# Side-chain swaps in an antibody Fv against a carboxypeptidase regulatory-like domain-containing protein

The target is a carboxypeptidase regulatory-like domain-containing protein from Pirellulaceae.

Target sequence: MKTVIPSWIVPALLLLGLTGCGSGNSGTVSGTLTVDGEPSGGYFVYFEPTDGNAEAVGGAVADGSYSLTYGRGSTQIPVGEYRVYVTPTDLIDNVPMPKVKVEADYLNRDKTTLVKKVEAGTNVIDLEIPSRKGK

Starting Fv, numbered sequentially along each chain: VH: QVQLVQSGSELKKPGASVKVSCKASGYTFTDSIMNWVRQAPGQGLEWMGWIKILARYRTYAQGFTGRFVFSLDTSVSTAYLQISSLKAEDTAVYYCARATKVKISERQYYYIMDVWGQGTTVTVSS VL: DIQMTQSPSTLSASVGDRVTITCRASQSISTYLAWYQQKPGKAPKLLIYKASSLQSGVPSRFSGSGSGTEFTLTISSLQPDDFATYYCQQSLLGIYTFGQGTKLEIK

The two are predicted to dock like this:
């Protein structure tokens, strides 16, 4: 019987520890964005640490799904607590702006009530945001 | 009037660090994106990346993901480029450039670099 | 990565000449192309954006055309102030790439 698990798989897991600085102190983050329960594109999601001045982490929302990266291309997000807010994307010329506006506090880094915890390993963090009420 | 004023020329030795400043005036600093562009002596322009100032979200061009760091002090409307572990090939003029979005349709925009700093010469030699 | 190739690398011309500089992209960039002028010791100056739109304050003798992968900067009648290096730059998807430059010299 052929051994299908090569011995070097463990070194690949160790790369996560090296990039996390302090081994096991980082994770990946992905999830969905829904506005009043419906998937929403055309937003950019930001995660900002609640107790630090660390580099902001973010990702564009495509078909209601997002994944976080550092701007350096790393998918390893430090463990911790994050304030989460969104903006209409204008970083990609070909991405249409969102059709549904979200409640204004969720556009504001200082007013958002979304707080999410990133843990080591794989994080699936779904975001539910209310739409802006009619005037 | 919109203006970007950069810090003065630097002469450094290999292995040192440098921090170039770019002070903005005449517009709302946090509503913009700041680009950094490198030009080695006798060479063309090379885009290094940008920072979206309000979000403090950074994008680095390939080749600039290591020793190069963009940072901000919004209290003084200033962007910074820091280069660590300087090498001789880091000798160049470094420009900051503001990106301004231009509306192309009702729901589409793109960014152009319309205002540039005067450049900061960094020389790295033994 | 999108590669931008300019031609020619150097161009000699006289005042009053019509000159054309070409920029080619390695893949389609629609109209997301800009042209810059740079004089020695100076920062680049934006001339044209969105392939053909003239930036405010730029003389009308400058024009741009093209879409997709091939773009042209034209100066209809050279003036002494136009001797400089010219760069194209693509901006598709918020990632920027400059061409290598075209130096326009006095013949």
């Amino acid at each position: 019987m052929k051994t299908v698990i090569p011995s070097w798989i463990v070194p690949a897991l160790l790369l996560l520890g090296l990039t996390g600085c302090g081994s096991g102190n980082s994770g990946t983050v992905s999830g969905t964005l829904t506005v009043d329960g419906e998937p929403s594109g055309g937003y950019f999601v930001y995660f900002e640490p609640t107790d630090g001045n660390a580099e902001a982490v973010g990702g564009a929302v495509a078909d209601g799904s997002y994944s976080l990266t550092y701007g350096r291309g790393s998918t390893q997000i430090p463990v911790g607590e994050y304030r989460v807010y969104v903006t209409p994307t204008d970083l990609i010329d070909n991405v249409p702006m969102p059709k549904v506006k979200v409640e204004a506090d969720y556009l504001n880094r200082d007013k958002t009530t979304l707080v999410k915890k990133v843990e080591a390993g794989t994080n699936v963090i779904d975001l539910e945001i209310p739409s802006r009420k009619g005037k | 009037q919109v203006q970007l004023v950069q810090s003065g020329s630097e002469l450094k030795k290999p292995g040192a660090s440098v921090k170039v400043s770019c002070k903005a005036s005449g517009y709302t600093f946090t509503d913009s994106i700041m680009n950094w562009v490198r030009q080695a002596p006798g060479q063309g322009l090379e885009w290094m990346g940008w920072i979206k100032i309000l979000a403090r979200y950074r994008t680095y061009a390939q080749g600039f993901t290591g020793r190069f760091v963009f940072s901000l002090d919004t209290s003084v409307s200033t962007a910074y480029l820091q280069i660590s572990s300087l090498k001789a090939e880091d000798t160049a003029v470094y420009y900051c450039a503001r990106a301004t979005k231009v509306k192309i349709s009702e729901r589409q925009y793109y960014y152009i670099m319309d205002v540039w700093g005067q450049g900061t010469t960094v020389t790295v030699s033994s | 990565d999108i590669q931008m190739t300019q031609s020619p690398s150097t161009l000699s011309a006289s005042v009053g000449d019509r000159v054309t500089i070409t920029c080619r992209a390695s893949q389609s960039i629609s109209t997301y192309l800009a042209w810059y002028q740079q004089k020695p010791g100076k920062a680049p100056k934006l001339l044209i954006y969105k392939a053909s739109s003239l930036q405010s304050g730029v003389p009308s003798r400058f024009s741009g055309s093209g879409s997709g992968t091939e773009f042209t900067l034209t100066i209809s009648s050279l003036q002494p102030d136009d001797f400089a290096t010219y760069y194209c730059q693509q901006s598709l998807l918020g990632i920027y790439t400059f061409g290598q430059g075209t130096k326009l010299e006095i013949k």

All structures and binding effects described here were predicted, not measured.

## Heavy-chain Arg56Ile + Tyr109Asn + light-chain Tyr32Arg

Heavy-chain Arg56 lay near the like-charged target Arg109, heavy-chain Tyr109 rested on target Met97, and light-chain Tyr32 hydrogen-bonded to target Asn94. The variant ranked far lower, so the starting design remained the parent. Its placement was too uncertain to read contacts from, leaving the cause open.

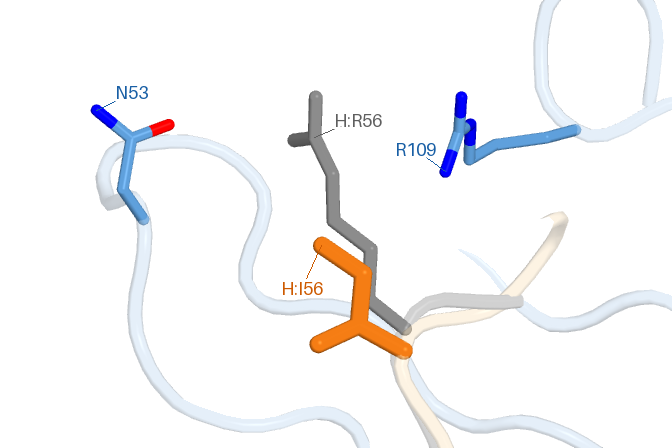
Heavy-chain Arg56Ile, overlaid on the parent's pose near target Asn53 and Arg109, with the old side chain gray, the new one orange and target residues blue. Each close-up shows one of several predicted models, with close polar atoms joined by dashes; the text follows the consensus of the predictions, so the two can differ.

## Heavy-chain Tyr111Arg + light-chain Leu92Tyr

Heavy-chain Tyr111 packed against and hydrogen-bonded to target Asp90, while light-chain Leu92 grazed target Asn94. The pair was computed to be favorable and became the parent. Heavy-chain Arg111 formed a salt bridge with target Asp90, bonded to its backbone, and used its own backbone to bond to target Asp93. Light-chain Tyr92 still only grazed the target. Arginine plausibly suited this acidic loop, but neither swap could be credited alone.

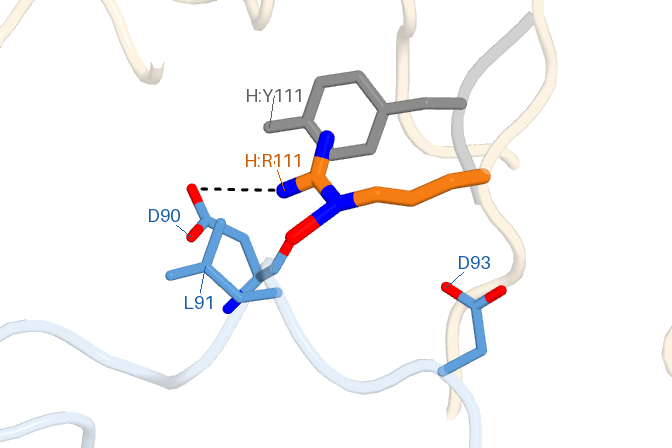
Heavy-chain Tyr111Arg beside target Asp90, Leu91 and Asp93.

## Light-chain Leu93Asn

Light-chain Leu93, in CDR-L3, made only glancing contact with target Ile92 and Asn94. With asparagine there, the modelled interaction got much stronger, and the swap was carried forward. The new residue merely brushed target Ile92, but neighboring light-chain Tyr92 gained a hydrogen bond to target Asn94. The benefit may have been indirect, with a polar residue letting CDR-L3 settle better against the target.

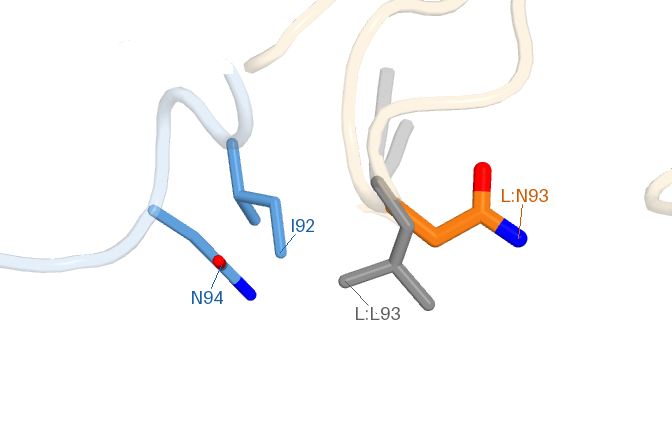
Light-chain Leu93Asn beside target Ile92 and Asn94.

## Heavy-chain Tyr57Trp + light-chain Tyr32Met

Heavy-chain Tyr57, in CDR-H2, covered target Phe44, Tyr46, Ala56, Val57, Gly58 and Leu91 and hydrogen-bonded to target Thr69. Light-chain Tyr32 lay against target Asp93 and Asn94. These swaps were predicted to weaken binding greatly and were dropped. The tryptophan kept most of the patch but lost target Leu91 and Thr69, and the methionine made little contact. The pose shifted, and heavy-chain Lys52 traded its salt bridge from target Asp90 to Asp93. The bulkier ring, the lost light-chain aromatic, or both may have displaced the Fv.

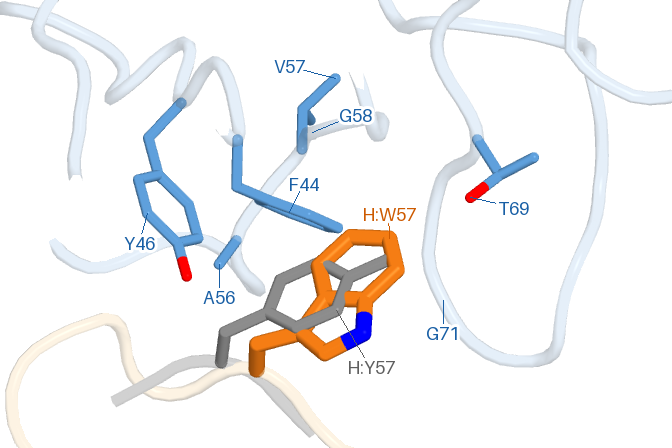
Heavy-chain Tyr57Trp with target Phe44, Tyr46, Ala56, Val57, Gly58, Thr69 and Gly71.

## Light-chain Tyr32Ser + Tyr92Gly

Both light-chain tyrosines packed on target Asn94, with Tyr92 also hydrogen-bonding to it and Tyr32 reaching target Asp93. The variant was inferior by the score, and the parent stood. The serine only skimmed these residues, and the glycine held no lasting contact. Removing both rings probably left this target loop poorly covered.

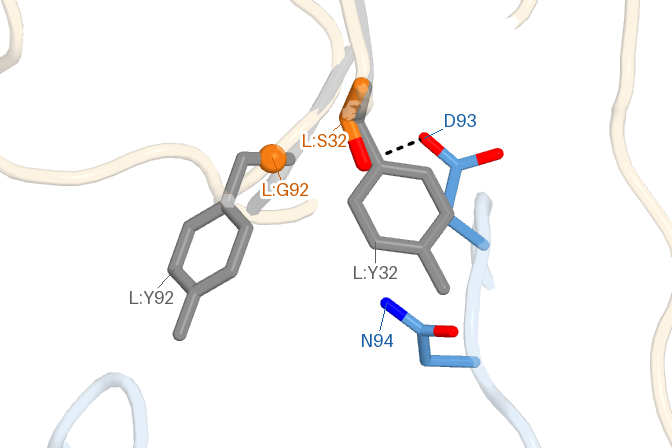
Light-chain Tyr32Ser + Tyr92Gly near target Asp93 and Asn94, with the parent overlaid on the new pose.

## Light-chain Tyr32His + Tyr92Ser

The same two tyrosines, lying against target Asp93 and Asn94, were exchanged for a smaller ring and a short polar residue. The modelled interaction became much weaker, and neither swap was kept. The histidine preserved the packing, whereas the serine fell out of contact. Heavy-chain Tyr109 gained a backbone bond to target Asn94. Losing light-chain Tyr92 was a plausible cause, though the contacts did not explain why this variant fared worse than the serine and glycine pair.

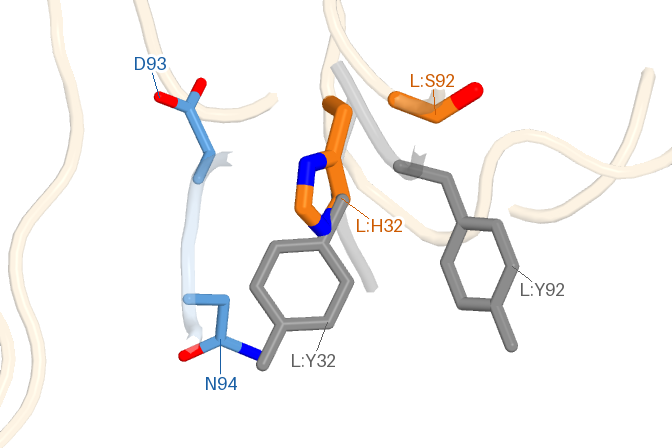
Light-chain Tyr32His + Tyr92Ser beside target Asp93 and Asn94.

## Heavy-chain Arg56Val + Arg107Lys

Heavy-chain Arg56 formed a salt bridge with target Glu48 while sitting near target Arg109. Heavy-chain Arg107, in CDR-H3, lay along target Pro96, Met97 and Lys99 and bonded to the Met97 backbone through both backbone and side chain. The combination was computed to be highly unfavorable and was discarded. The valine lost the salt bridge, the lysine retained only the backbone-to-backbone bond, and heavy-chain framework contacts with target Arg72 thinned. Both arginines apparently offered more than their like-charged neighbors cost, though their effects were not separated.

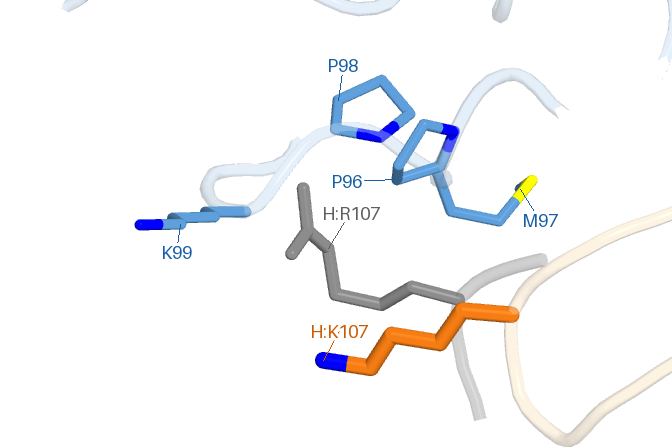
Heavy-chain Arg107Lys beside target Pro96, Met97, Pro98 and Lys99.

## Heavy-chain Ile33Thr + Ala55Pro + Tyr57Phe

Heavy-chain Ile33 touched target Leu91, and heavy-chain Ala55 touched target Tyr46. Heavy-chain Tyr57 covered the patch around target Phe44, its hydroxyl reaching target Thr69. This variant ranked higher and became the parent.

The proline extended its packing to target Tyr85 and Thr87. The phenylalanine held the strand residues and added target Tyr70, giving up Leu91 and Thr69, while the threonine nearly lost target Leu91. Heavy-chain Lys101 gained a salt bridge with target Asp90, and heavy-chain Lys52 lost its bond to target Tyr46. Closer nonpolar packing on the strands may explain the gain, but no swap was isolated.

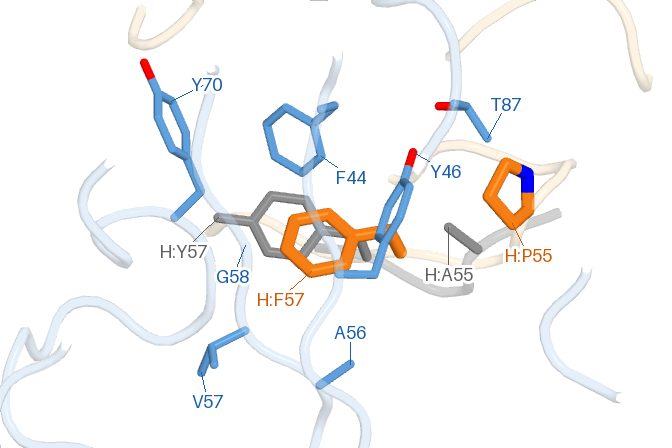
Heavy-chain Tyr57Phe + Ala55Pro with target Phe44, Tyr46, Ala56, Val57, Gly58, Tyr70 and Thr87.

## Heavy-chain Trp50Ser + Tyr110Val + light-chain Tyr92Glu

Heavy-chain Trp50 rested on target Leu91 and heavy-chain Tyr110 on target Asp93. Light-chain Tyr92 held target Asn94 through packing and both side-chain and backbone hydrogen bonds. Far inferior by the score, the variant was set aside. The serine lost contact and the pose moved, although the valine still met target Asp93 and the glutamate still bonded to target Asn94. Uncovering the hydrophobic leucine, or bringing an acid near an acidic loop, could have contributed.

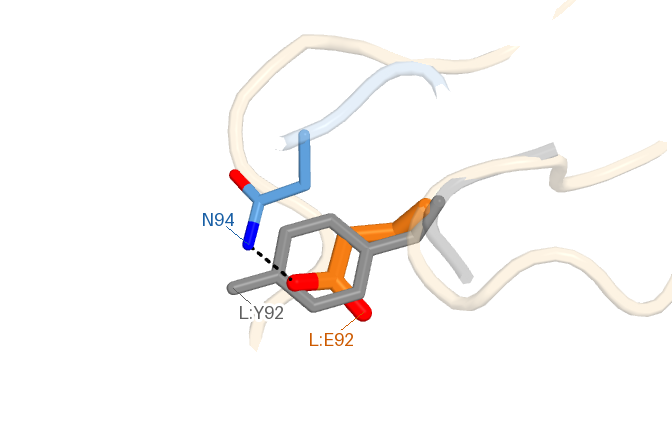
Light-chain Tyr92Glu near target Asn94, with the parent overlaid on the new pose.

## Light-chain Tyr92Thr + Asn93Val

Light-chain Tyr92 gripped target Asn94, and the backbone of light-chain Asn93 bonded to target Tyr70. Predicted binding weakened sharply, so the parent was retained. The valine preserved the backbone bond, but the threonine only brushed target Ile92, Asp93 and Asn94. Light-chain Tyr32 also lost its bond to the target Asp93 backbone. Two short, branched residues may have fitted CDR-L3 poorly against this loop.

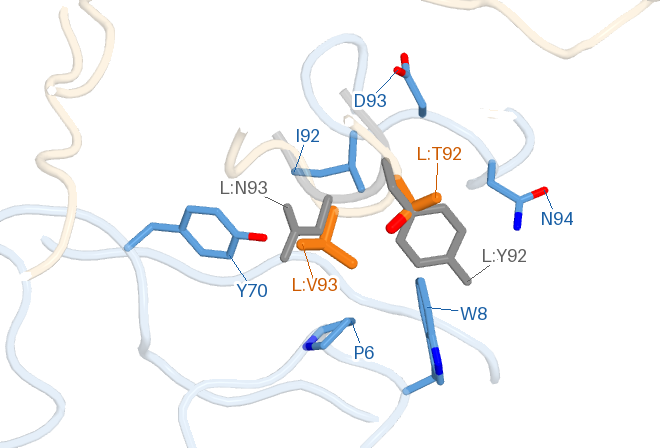
Light-chain Tyr92Thr + Asn93Val with target Pro6, Trp8, Tyr70, Ile92, Asp93 and Asn94.

## Heavy-chain Arg111Ile

Heavy-chain Arg111 packed on target Asp90 and Leu91, with a salt bridge to Asp90 and hydrogen bonds to both Asp90 and Asp93. The variant ranked about level with the parent, which kept its arginine. Isoleucine gave up those polar contacts and packed on target Leu91 and Asp93. The salt bridge thus seemed dispensable, perhaps because nonpolar packing compensated while heavy-chain Lys52 and Lys101 still paired with target Asp90.

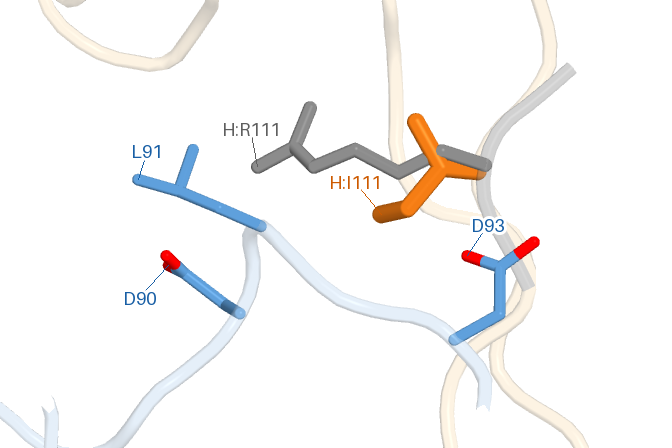
Heavy-chain Arg111Ile beside target Asp90, Leu91 and Asp93.

## Heavy-chain Phe57Glu + Arg58Phe

Heavy-chain Phe57 filled the patch bounded by target Phe44, Tyr46 and Tyr70, while heavy-chain Arg58 grazed target Glu55 and Gly71. The swaps were computed to be very unfavorable and were not adopted. No reliable pose emerged. Placing a carboxylate on a largely nonpolar surface was the likelier problem, though this was not tested alone.

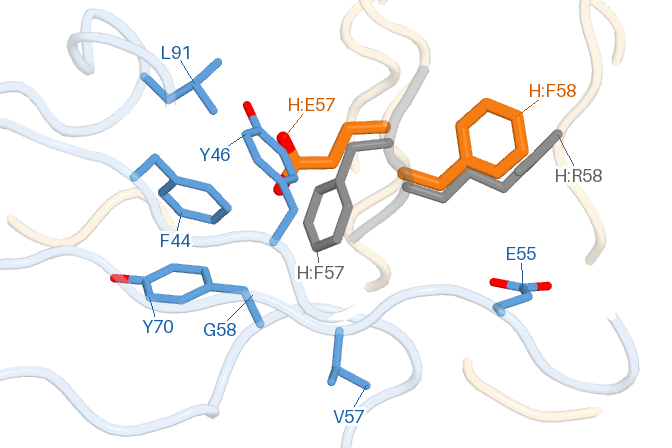
Heavy-chain Phe57Glu + Arg58Phe, overlaid on the parent's pose near target Phe44, Tyr46, Glu55, Val57, Gly58, Tyr70 and Leu91.

## Heavy-chain Tyr109Gln + Arg111His

Heavy-chain Tyr109 lay on target Met97, and heavy-chain Arg111 engaged target Asp90, Leu91 and Asp93. The modelled interaction was much weaker, leaving the parent in place. The glutamine still touched the methionine, and the histidine kept most contacts apart from the salt bridge. Heavy-chain Phe57 lost target Ala56 and Tyr70. Since isoleucine had also lacked the salt bridge, the missing tyrosine ring or a poor histidine fit seemed likelier causes, but the contacts did not settle it.

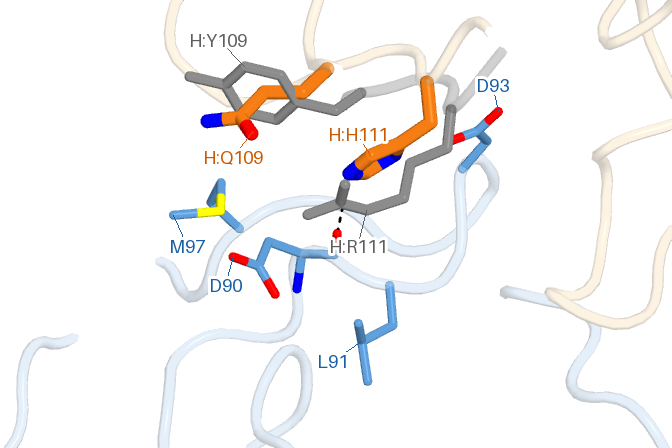
Heavy-chain Arg111His + Tyr109Gln with target Asp90, Leu91, Asp93 and Met97.

## Light-chain Tyr32Trp

Light-chain Tyr32 packed on target Asp93 and Asn94 and bonded to the Asp93 backbone. Predicted binding was essentially unchanged, and the tyrosine stayed. Tryptophan kept the packing without the hydrogen bond, suggesting that a broad aromatic face could do the job alone.

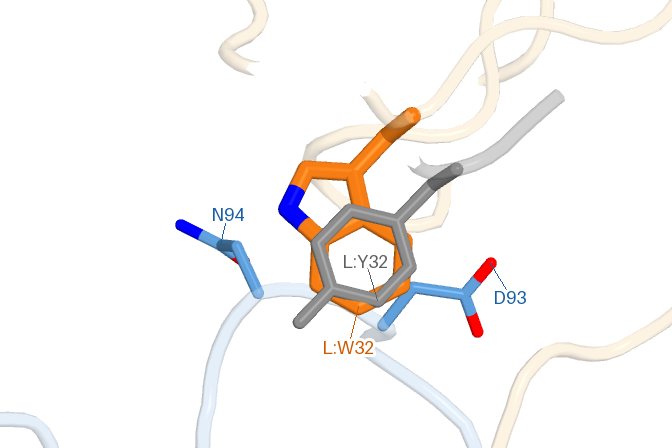
Light-chain Tyr32Trp beside target Asp93 and Asn94.

## Heavy-chain Arg107Lys

Heavy-chain Arg107 ran along target Pro96, Met97 and Lys99, bonding to the Met97 backbone. Lysine alone ranked far lower and was rejected. The variant could not be placed with confidence. Because the charge was conserved, the flat guanidinium group probably mattered for its reach, packing and hydrogen bonding, consistent with the contacts lost when lysine accompanied heavy-chain Arg56Val.

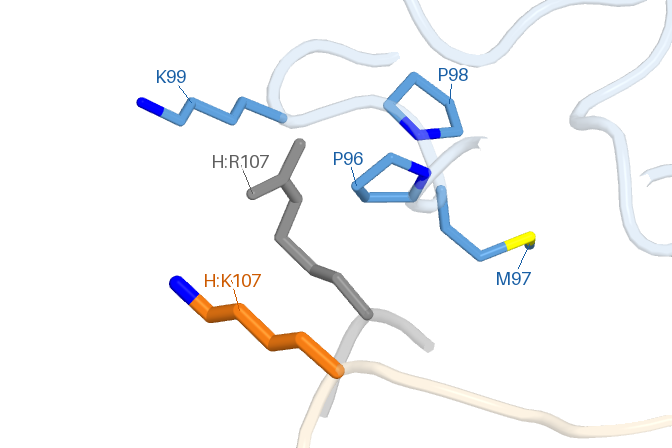
Heavy-chain Arg107Lys, overlaid on the parent's pose near target Pro96, Met97, Pro98 and Lys99.

## The resulting design

The best design carried heavy-chain Ile33Thr + Ala55Pro + Tyr57Phe + Tyr111Arg and light-chain Leu92Tyr + Leu93Asn. It ranked far higher than the start, with a confidently predicted interface.

Final sequence: VH: QVQLVQSGSELKKPGASVKVSCKASGYTFTDSTMNWVRQAPGQGLEWMGWIKILPRFRTYAQGFTGRFVFSLDTSVSTAYLQISSLKAEDTAVYYCARATKVKISERQYYRIMDVWGQGTTVTVSS VL: DIQMTQSPSTLSASVGDRVTITCRASQSISTYLAWYQQKPGKAPKLLIYKASSLQSGVPSRFSGSGSGTEFTLTISSLQPDDFATYYCQQSYNGIYTFGQGTKLEIK

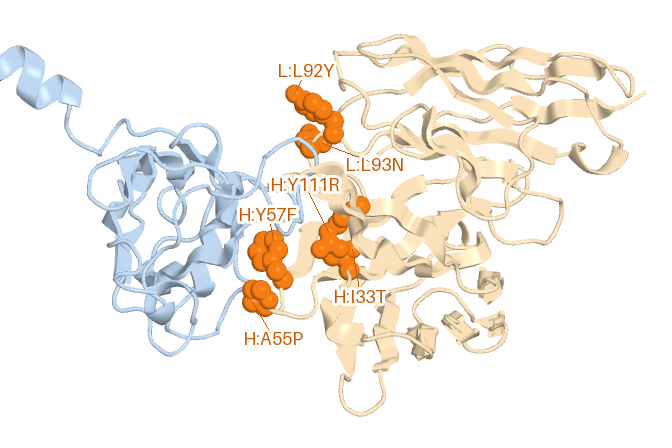
The whole final complex, with the target pale blue, the binder pale orange and side chains that differ from the start as orange spheres.

## What the predictions favor

On the target strands around Phe44 and Tyr46, the predictions favor compact nonpolar packing, supplied by heavy-chain Pro55 and Phe57. Variants with tryptophan or glutamate at heavy-chain 57 fared badly, though each carried another swap. Nearby, the heavy-chain framework holds target Gly71 and Arg72, largely through its backbone.

Along the target loop from Asp90 to Asn94, they favor heavy-chain Trp50 over Leu91, heavy-chain Lys52 and Lys101 beside Asp90, and arginine or isoleucine at heavy-chain 111. In the light chain, they favor tyrosine or tryptophan at 32, tyrosine at 92, and asparagine over leucine at 93, the clearest gain from a single swap.

At target Met97, they favor heavy-chain Arg107, with heavy-chain Tyr109 alongside. The clearest change to avoid is lysine at heavy-chain 107. Replacing the interface aromatics with small or charged residues, or removing heavy-chain Arg56, also looks risky, although that evidence comes only from combined swaps.